# Mutating a minibinder against bacterial 8-oxo-dGTP diphosphatase

The surface this binder covers on bacterial 8-oxo-dGTP diphosphatase runs from a helix, across exposed strands, to loops rich in acidic residues. The strands offer nonpolar side chains and backbone groups that can form hydrogen bonds. The binder has 79 residues and lays two helices over this surface.

Target sequence: MLSQSSIIPVVAAVIQNERGEILITKRPPNSHLGGLWEFPGGKIDNGETPEQALQRELKEEIDVQTVVGPLLWEETFHYPEKSIHIRFFECRLTDDEQKIRPLQVADFKWVPGEKLKDFTFPPADEAFIQFLRKQ

Starting binder sequence: NELERRQDAEHDQDLIGAQDITKMRIQQNKDKLAAGGLGEEEEAETKLKIELKKAKLQTLRSMLAGHRMRVAIRRAARQ

A model of the two together, with the target as the first chain:
Amino acid sequence: MLSQSSIIPVVAAVIQNERGEILITKRPPNSHLGGLWEFPGGKIDNGETPEQALQRELKEEIDVQTVVGPLLWEETFHYPEKSIHIRFFECRLTDDEQKIRPLQVADFKWVPGEKLKDFTFPPADEAFIQFLRKQ
Amino acid sequence: NELERRQDAEHDQDLIGAQDITKMRIQQNKDKLAAGGLGEEEEAETKLKIELKKAKLQTLRSMLAGHRMRVAIRRAARQ
Repeated sequence: MLSQSSIIPVVAAVIQNERGEILITKRPPNSHLGGLWEFPGGKIDNGETPEQALQRELKEEIDVQTVVGPLLWEETFHYPEKSIHIRFFECRLTDDEQKIRPLQVADFKWVPGEKLKDFTFPPADEAFIQFLRKQ
Repeated sequence: NELERRQDAEHDQDLIGAQDITKMRIQQNKDKLAAGGLGEEEEAETKLKIELKKAKLQTLRSMLAGHRMRVAIRRAARQ
């Protein structure tokens, strides 16, 4: 029997608009790492593919329908109390006319990739942000 | 593996659907230009939207091709 791992599977979306800007969201103030910026996403629930988990999380957090493209980056990151395995996927809105509604996030911004360094992200995202800058 | 095949088919259809929506939006903007009566700024914005949506359509086509390639590789590996 596969036991519950101490490593939590997480998915995150790199959503680009038609101008190539990347969507980032701000974590709610009373959550783990509250107030930091992040790529939207969350934990994979039992029975979901990574793609399904992303589509569900994006609908729940910001009320958008998306299509999920290729895996861009993955990493296991070890915090003192827990470890996560995070996978970052390229994503696009199915219809660019959709409005972002901040349902479970404190804020959102569309930012050019070169401006990501101006925002504070969790430590787990630092390597990926450096990878994106080289693109 | 019936679940995997259903999930692959759903993802394929999602990508096709996004392309259809993008094509519809391109045509809507072309129709808007053809109808005339746009101000100078609005005409420029509409033309830009068409070009950006054409670029998005190419991205979506690439995502679909990539998805189909990954499915084909996975299924060949099982034989």

All structures and binding outcomes here come from prediction, and none has been measured. Each mutant is compared with the parent, meaning the best design so far, and mutations are always in the binder.

Mutant 1 has glycine in place of Ala18, a helix 1 residue that rests against the target's Val67 and Thr94. My read on this mutation is a probable large loss in predicted affinity, so the parent stays. The mutant cannot be placed reliably on the target. Glycine removes a methyl group and makes a helix more flexible, and either effect could explain the loss.

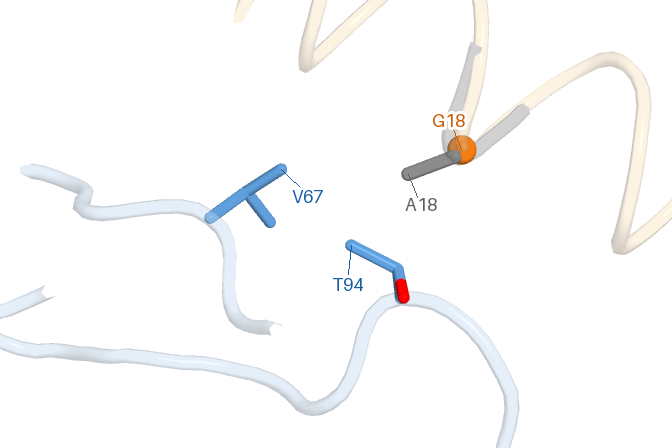
Glycine (orange) in place of Ala18 (gray), overlaid on the parent's pose, with the target's Val67 and Thr94 in blue. Each close-up shows one of several predicted models, with close polar atoms joined by dashes; a bond that most other predictions lack is treated as absent in the text.

Mutant 2 has tyrosine in place of Leu48, which sits on helix 2 and only grazes the target's Arg19. Once this mutation is made, the binder is predicted to grip about as tightly as the parent, which is retained. Tyrosine makes the same glancing contact, so its ring seems to find nothing more to hold at this edge of the interface.

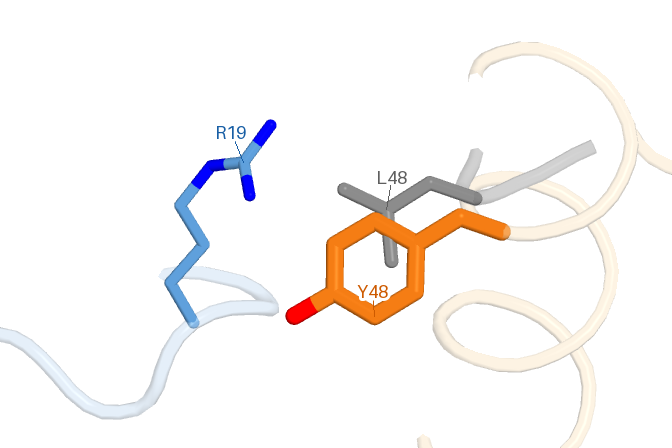
Tyrosine in place of Leu48, with the target's Arg19.

Mutant 3 combines glutamine in place of Arg25 with glutamate in place of Arg70. On helix 1, Arg25 forms a salt bridge with the target's Asp95 and lies against its Glu97, while Arg70 on helix 2 brushes the target's Pro70. The predicted effect on binding is strongly negative, and both mutations are dropped. No dependable bound structure emerges. Removing two positive charges and adding a negative one plausibly suits an acidic surface poorly, but the blame cannot be divided between the mutations.

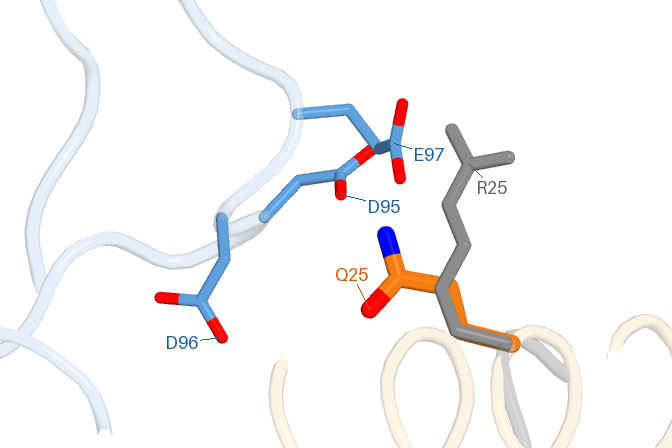
Glutamine in place of Arg25, overlaid on the parent's pose, with the target's Asp95, Asp96 and Glu97.

Mutant 4 has isoleucine in place of Leu52, a helix 2 residue that contacts the target's Glu18 and Arg19. This mutant's engagement with the target is expected to fade, so it is set aside. Isoleucine keeps the Glu18 contact but loses Arg19, and a new hydrogen bond from the binder's Glu10 to the target's Gln52 apparently fails to compensate. Branching closer to the backbone may give isoleucine a poorer shape for this spot.

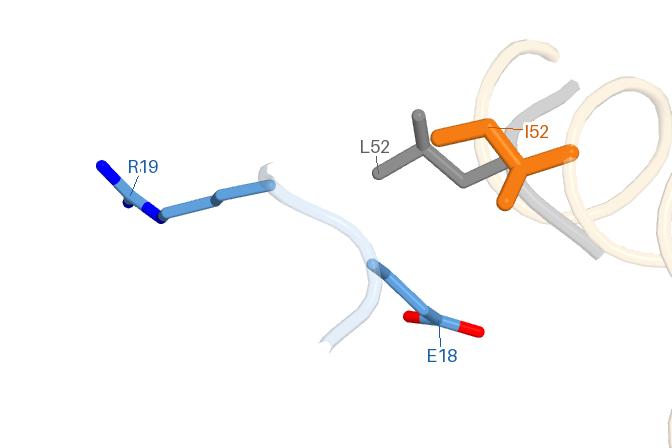
Isoleucine in place of Leu52, with the target's Glu18 and Arg19.

Mutant 5 has glutamine in place of Leu48, the leucine that skims the target's Arg19. If the binder takes on this mutation, its engagement is predicted to be preserved, and the parent stands. Glutamine makes no lasting contact with the target. Since aliphatic, aromatic and polar side chains fare alike here, the position probably contributes little.

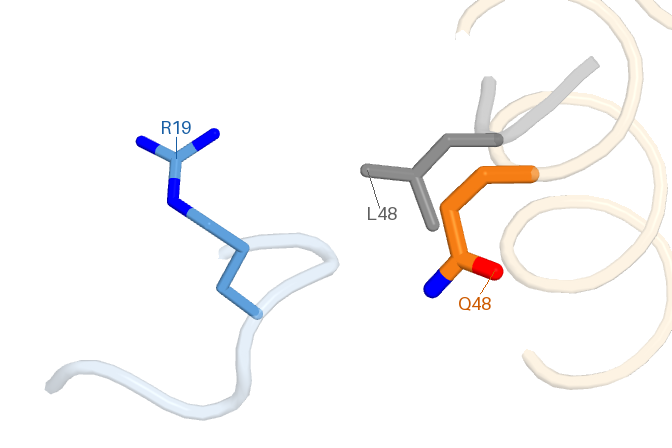
Glutamine in place of Leu48, with the target's Arg19.

Mutant 6 pairs arginine in place of Ala55 with phenylalanine in place of His67. Both original residues lie on helix 2, and neither touches the target consistently. With these mutations, the complex is predicted to form more readily, and this mutant becomes the parent. Neither new side chain makes a steady contact, so the contacts do not explain the gain, and this comparison alone cannot assign it to either mutation.

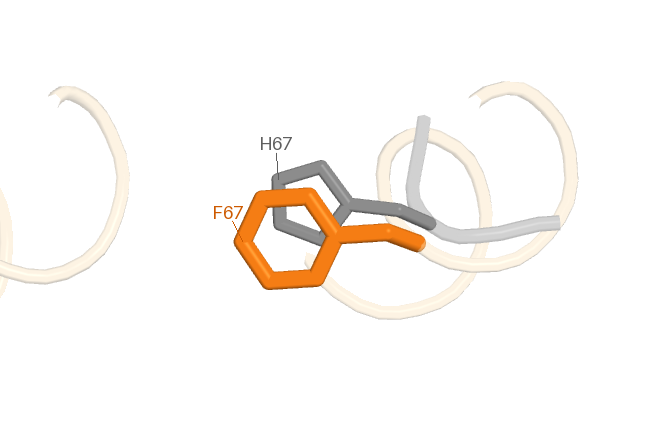
Phenylalanine in place of His67, with no target residue near enough to draw.

Mutant 7 has glutamate in place of Lys30, a helix 1 residue with no regular partner on the target. My read on this charge reversal is a probable gain in predicted affinity, and it is carried forward. Glutamate has no regular partner either. A changed charge balance within the binder might help, but the contacts offer no explanation.

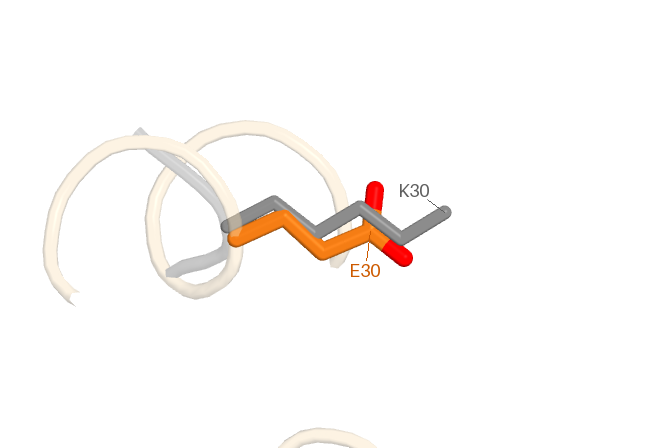
Glutamate in place of Lys30, with no target residue close enough to show.

Mutant 8 has serine in place of Ala18, whose methyl group meets the target's Val67 and Thr94. Once this mutation is made, the binder is expected to grip far more loosely than the parent, so alanine stays. Serine still touches Thr94 and forms a hydrogen bond to its backbone, but the Val67 contact disappears. Taken with the glycine result, this suggests that the site needs a small, nonpolar, helix-favoring residue, and that an added hydrogen bond is no substitute.

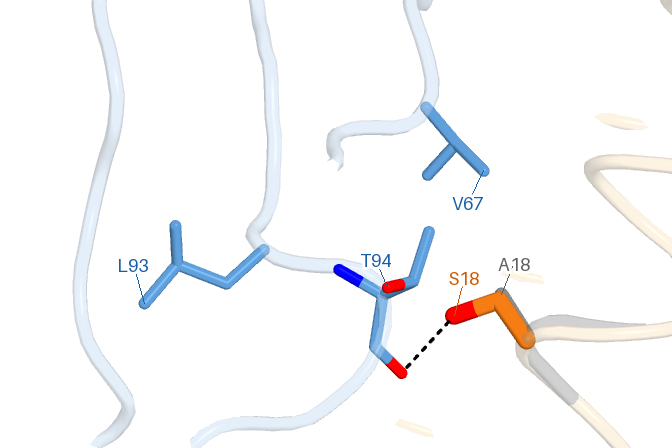
Serine in place of Ala18, with the target's Val67, Leu93 and Thr94.

Mutant 9 has leucine in place of His11 and serine in place of Ile21, both on helix 1. His11 lies against the target's Glu51 and Val68 and hydrogen-bonds to the Val68 backbone, while Ile21 covers the target's Thr94 and Asp95. The computed effect on binding is strongly negative, and the pair is discarded. Leucine retains only the Glu51 contact, and serine scarcely reaches Thr94 and Asp95. Leucine's side chain cannot form a hydrogen bond and serine offers little packing surface, so either or both could be responsible.

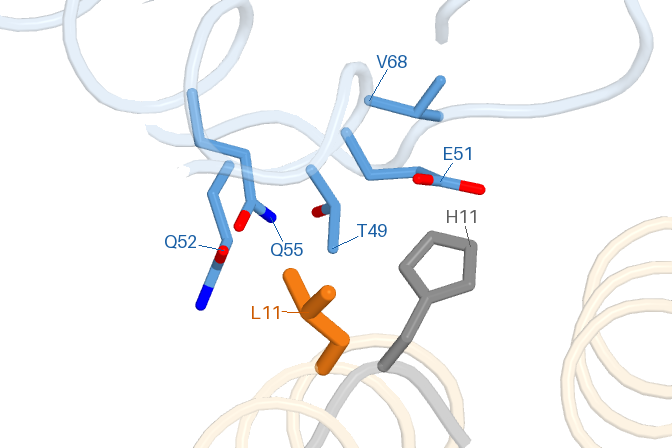
Leucine in place of His11, with the target's Thr49, Glu51, Gln52, Gln55 and Val68.

Mutant 10 has tyrosine in place of Arg70, which lightly touches the target's Gly69 and Pro70. This mutant's engagement is predicted to fade sharply, and the parent keeps arginine. Tyrosine holds no stable contact with the target. The lost touches seem too faint to account for so large a drop, so arginine's attraction to the acidic target may be what matters. That would also fit mutant 3, which has glutamate here.

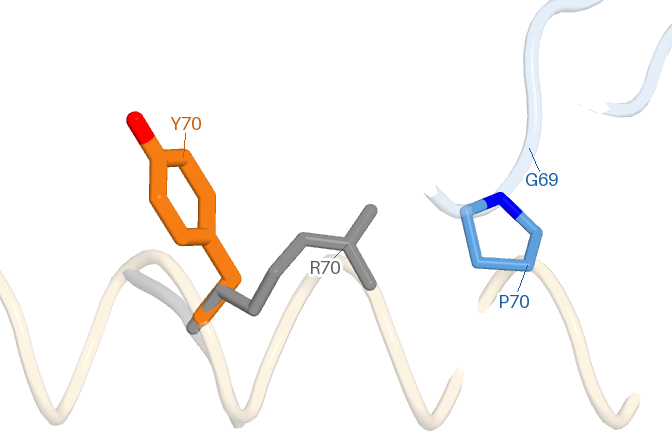
Tyrosine in place of Arg70, with the target's Gly69 and Pro70.

Mutant 11 has glutamate in place of Lys56. This helix 2 lysine forms a salt bridge with the target's Asp96 and a hydrogen bond to the backbone of its Leu93. If the binder takes on this mutation, its engagement is expected to be severely impaired, so lysine remains. The prediction yields no trustworthy binding arrangement. Glutamate probably fails on both counts, since it cannot donate that hydrogen bond and would repel Asp96.

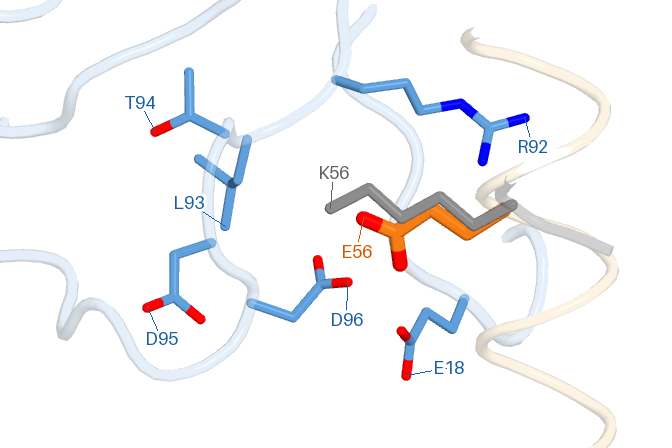
Glutamate in place of Lys56, overlaid on the parent's pose, with target residues including Glu18, Leu93 and Asp96.

Mutant 12 has arginine in place of Gln7. Near the start of helix 1, this glutamine rests on the target's Thr49 and Gln52, and hydrogen-bonds to that Gln52 and to the backbone of the target's Gly47. With this mutation, the complex is predicted to form much less readily, and the parent is unchanged. Arginine keeps only the Thr49 contact, although the binder's Lys56 gains one with the target's Glu18. Glutamine's length and amide group probably fit a geometry that arginine cannot match, even on an acidic target.

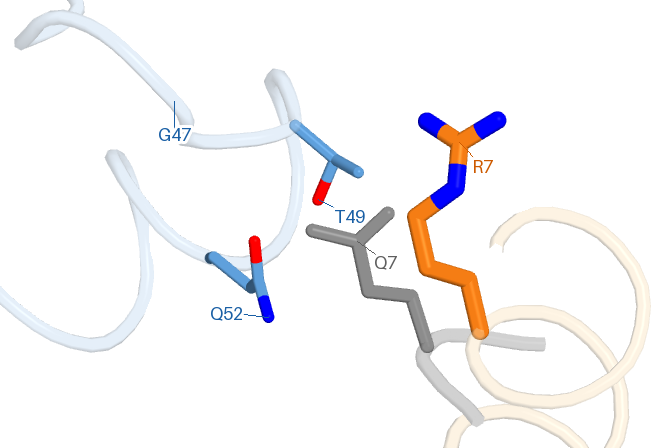
Arginine in place of Gln7, with the target's Gly47, Thr49 and Gln52.

Mutant 13 has arginine in place of Lys47, a helix 2 residue without a persistent target contact. My read is probably no real difference in predicted affinity, and the mutation is not kept. Arginine also finds no partner, and the charge is the same, which likely leaves the interface undisturbed.

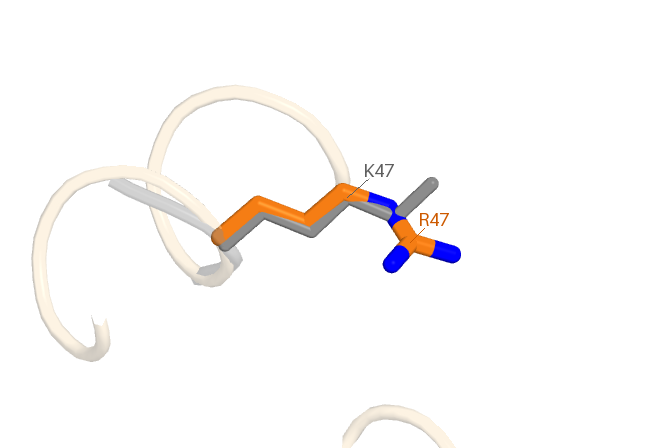
Arginine in place of Lys47, with no target residue within drawing range.

Mutant 14 has arginine in place of Met63, which reaches from helix 2 to Gly69 and Glu90 on the target's strands. Once this mutation is made, the binder is predicted to grip far more loosely than the parent, so it is dropped. No convincing placement on the target is found. Although Glu90 is nearby, burying a charged group against the strands probably costs more than any pairing could repay.

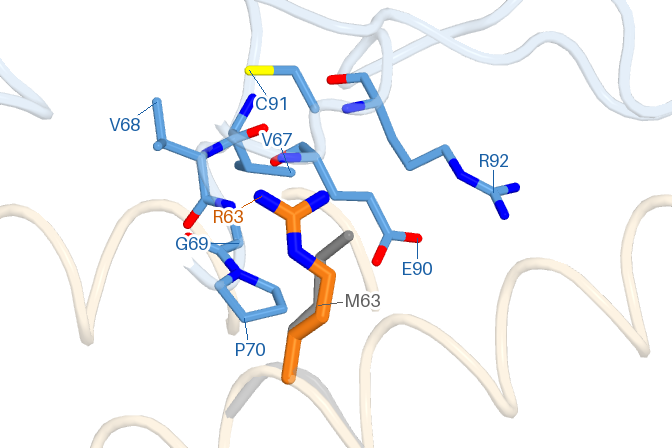
Arginine in place of Met63, overlaid on the parent's pose, with target residues including Gly69, Glu90 and Arg92.

Mutant 15 has phenylalanine in place of Met63, again changing the side chain that meets the target's Gly69 and Glu90. The predicted effect on binding is positive, and this mutant becomes the parent. The ring keeps both contacts and extends to the target's Val68, Pro70, Cys91 and Arg92. Because Gly69 has no side chain, it likely leaves a shallow hollow that a flat, uncharged ring fills better than methionine does.

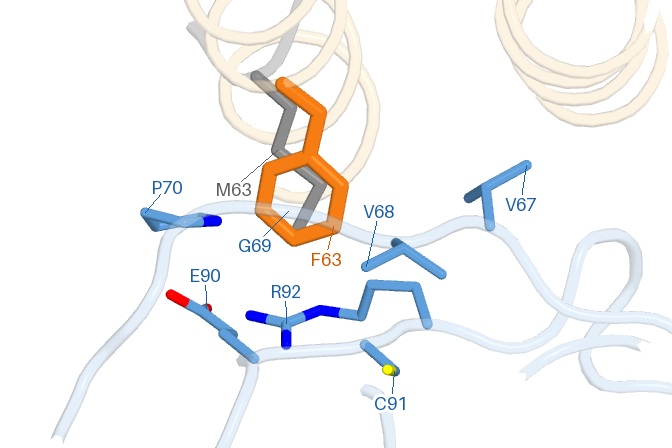
Phenylalanine in place of Met63, with target residues including Gly69, Glu90 and Arg92.

Mutant 16 has alanine in place of Arg55, restoring the starting residue where arginine has no sustained target contact. This mutant's engagement is predicted to remain steady, and the parent keeps arginine. Alanine likewise has no steady partner. The gain in mutant 6 therefore probably owes more to the binder's Phe67, although the parent has changed since then.

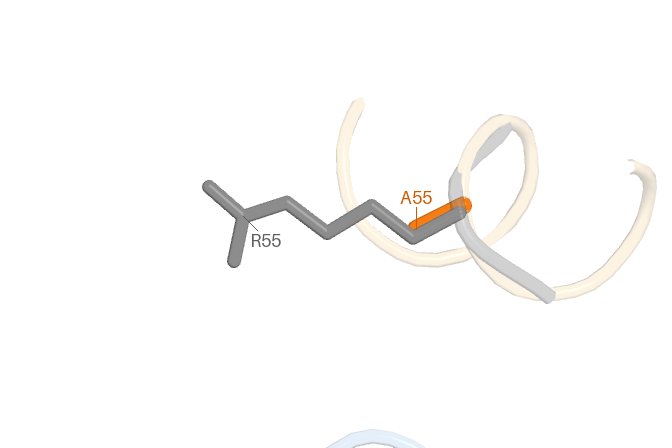
Alanine in place of Arg55, with no target residue near enough to appear.

The best design overall is mutant 15, which carries glutamate in place of Lys30, arginine in place of Ala55, and phenylalanine in place of both Met63 and His67. It is predicted to bind far better than the starting design, and its interface is modelled with confidence.

Final binder sequence: NELERRQDAEHDQDLIGAQDITKMRIQQNEDKLAAGGLGEEEEAETKLKIELKKRKLQTLRSFLAGFRMRVAIRRAARQ

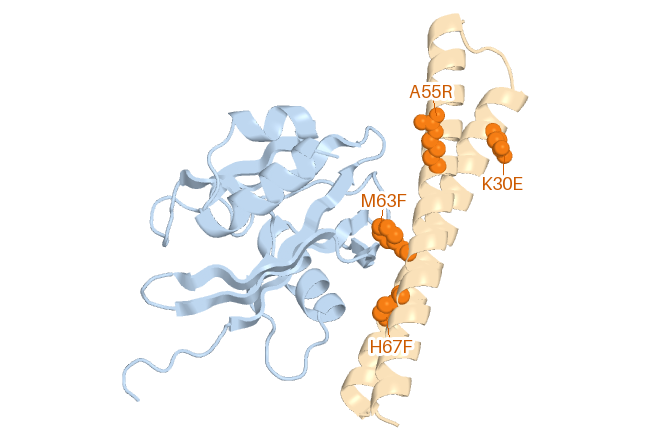
The final complex, with the target in pale blue, the binder in pale orange and the side chains that differ from the start as orange spheres.

On helix 1, the predictions favor Gln7 for hydrogen bonding around the target's Gly47 and Thr49, and the small, nonpolar Ala18 against the target's Val67 and Thr94. They also support keeping the binder's His11 for its backbone hydrogen bond, Ile21 for packing and Arg25 for its salt bridge, though each is tested only in a double mutant.

On helix 2, they favor Leu52 beside the target's Glu18, a positive Lys56 at the target's Asp96 and an aromatic Phe63 over the target's Gly69. In the final model, the binder's Phe67 leans on the target's Glu51, while its Arg70 forms a salt bridge with that glutamate and a hydrogen bond to the Gly69 backbone. Binder positions 47, 48 and 55 tolerate the mutations tried, and Glu30 on helix 1 is favored for reasons that remain unclear.

The predictions argue against glycine or serine at binder position 18, isoleucine at 52, and giving up the positive charge at 56 or 70. They also disfavor arginine at 7 or 63, so this acidic surface appears to reward positive charge only where the side chain also fits.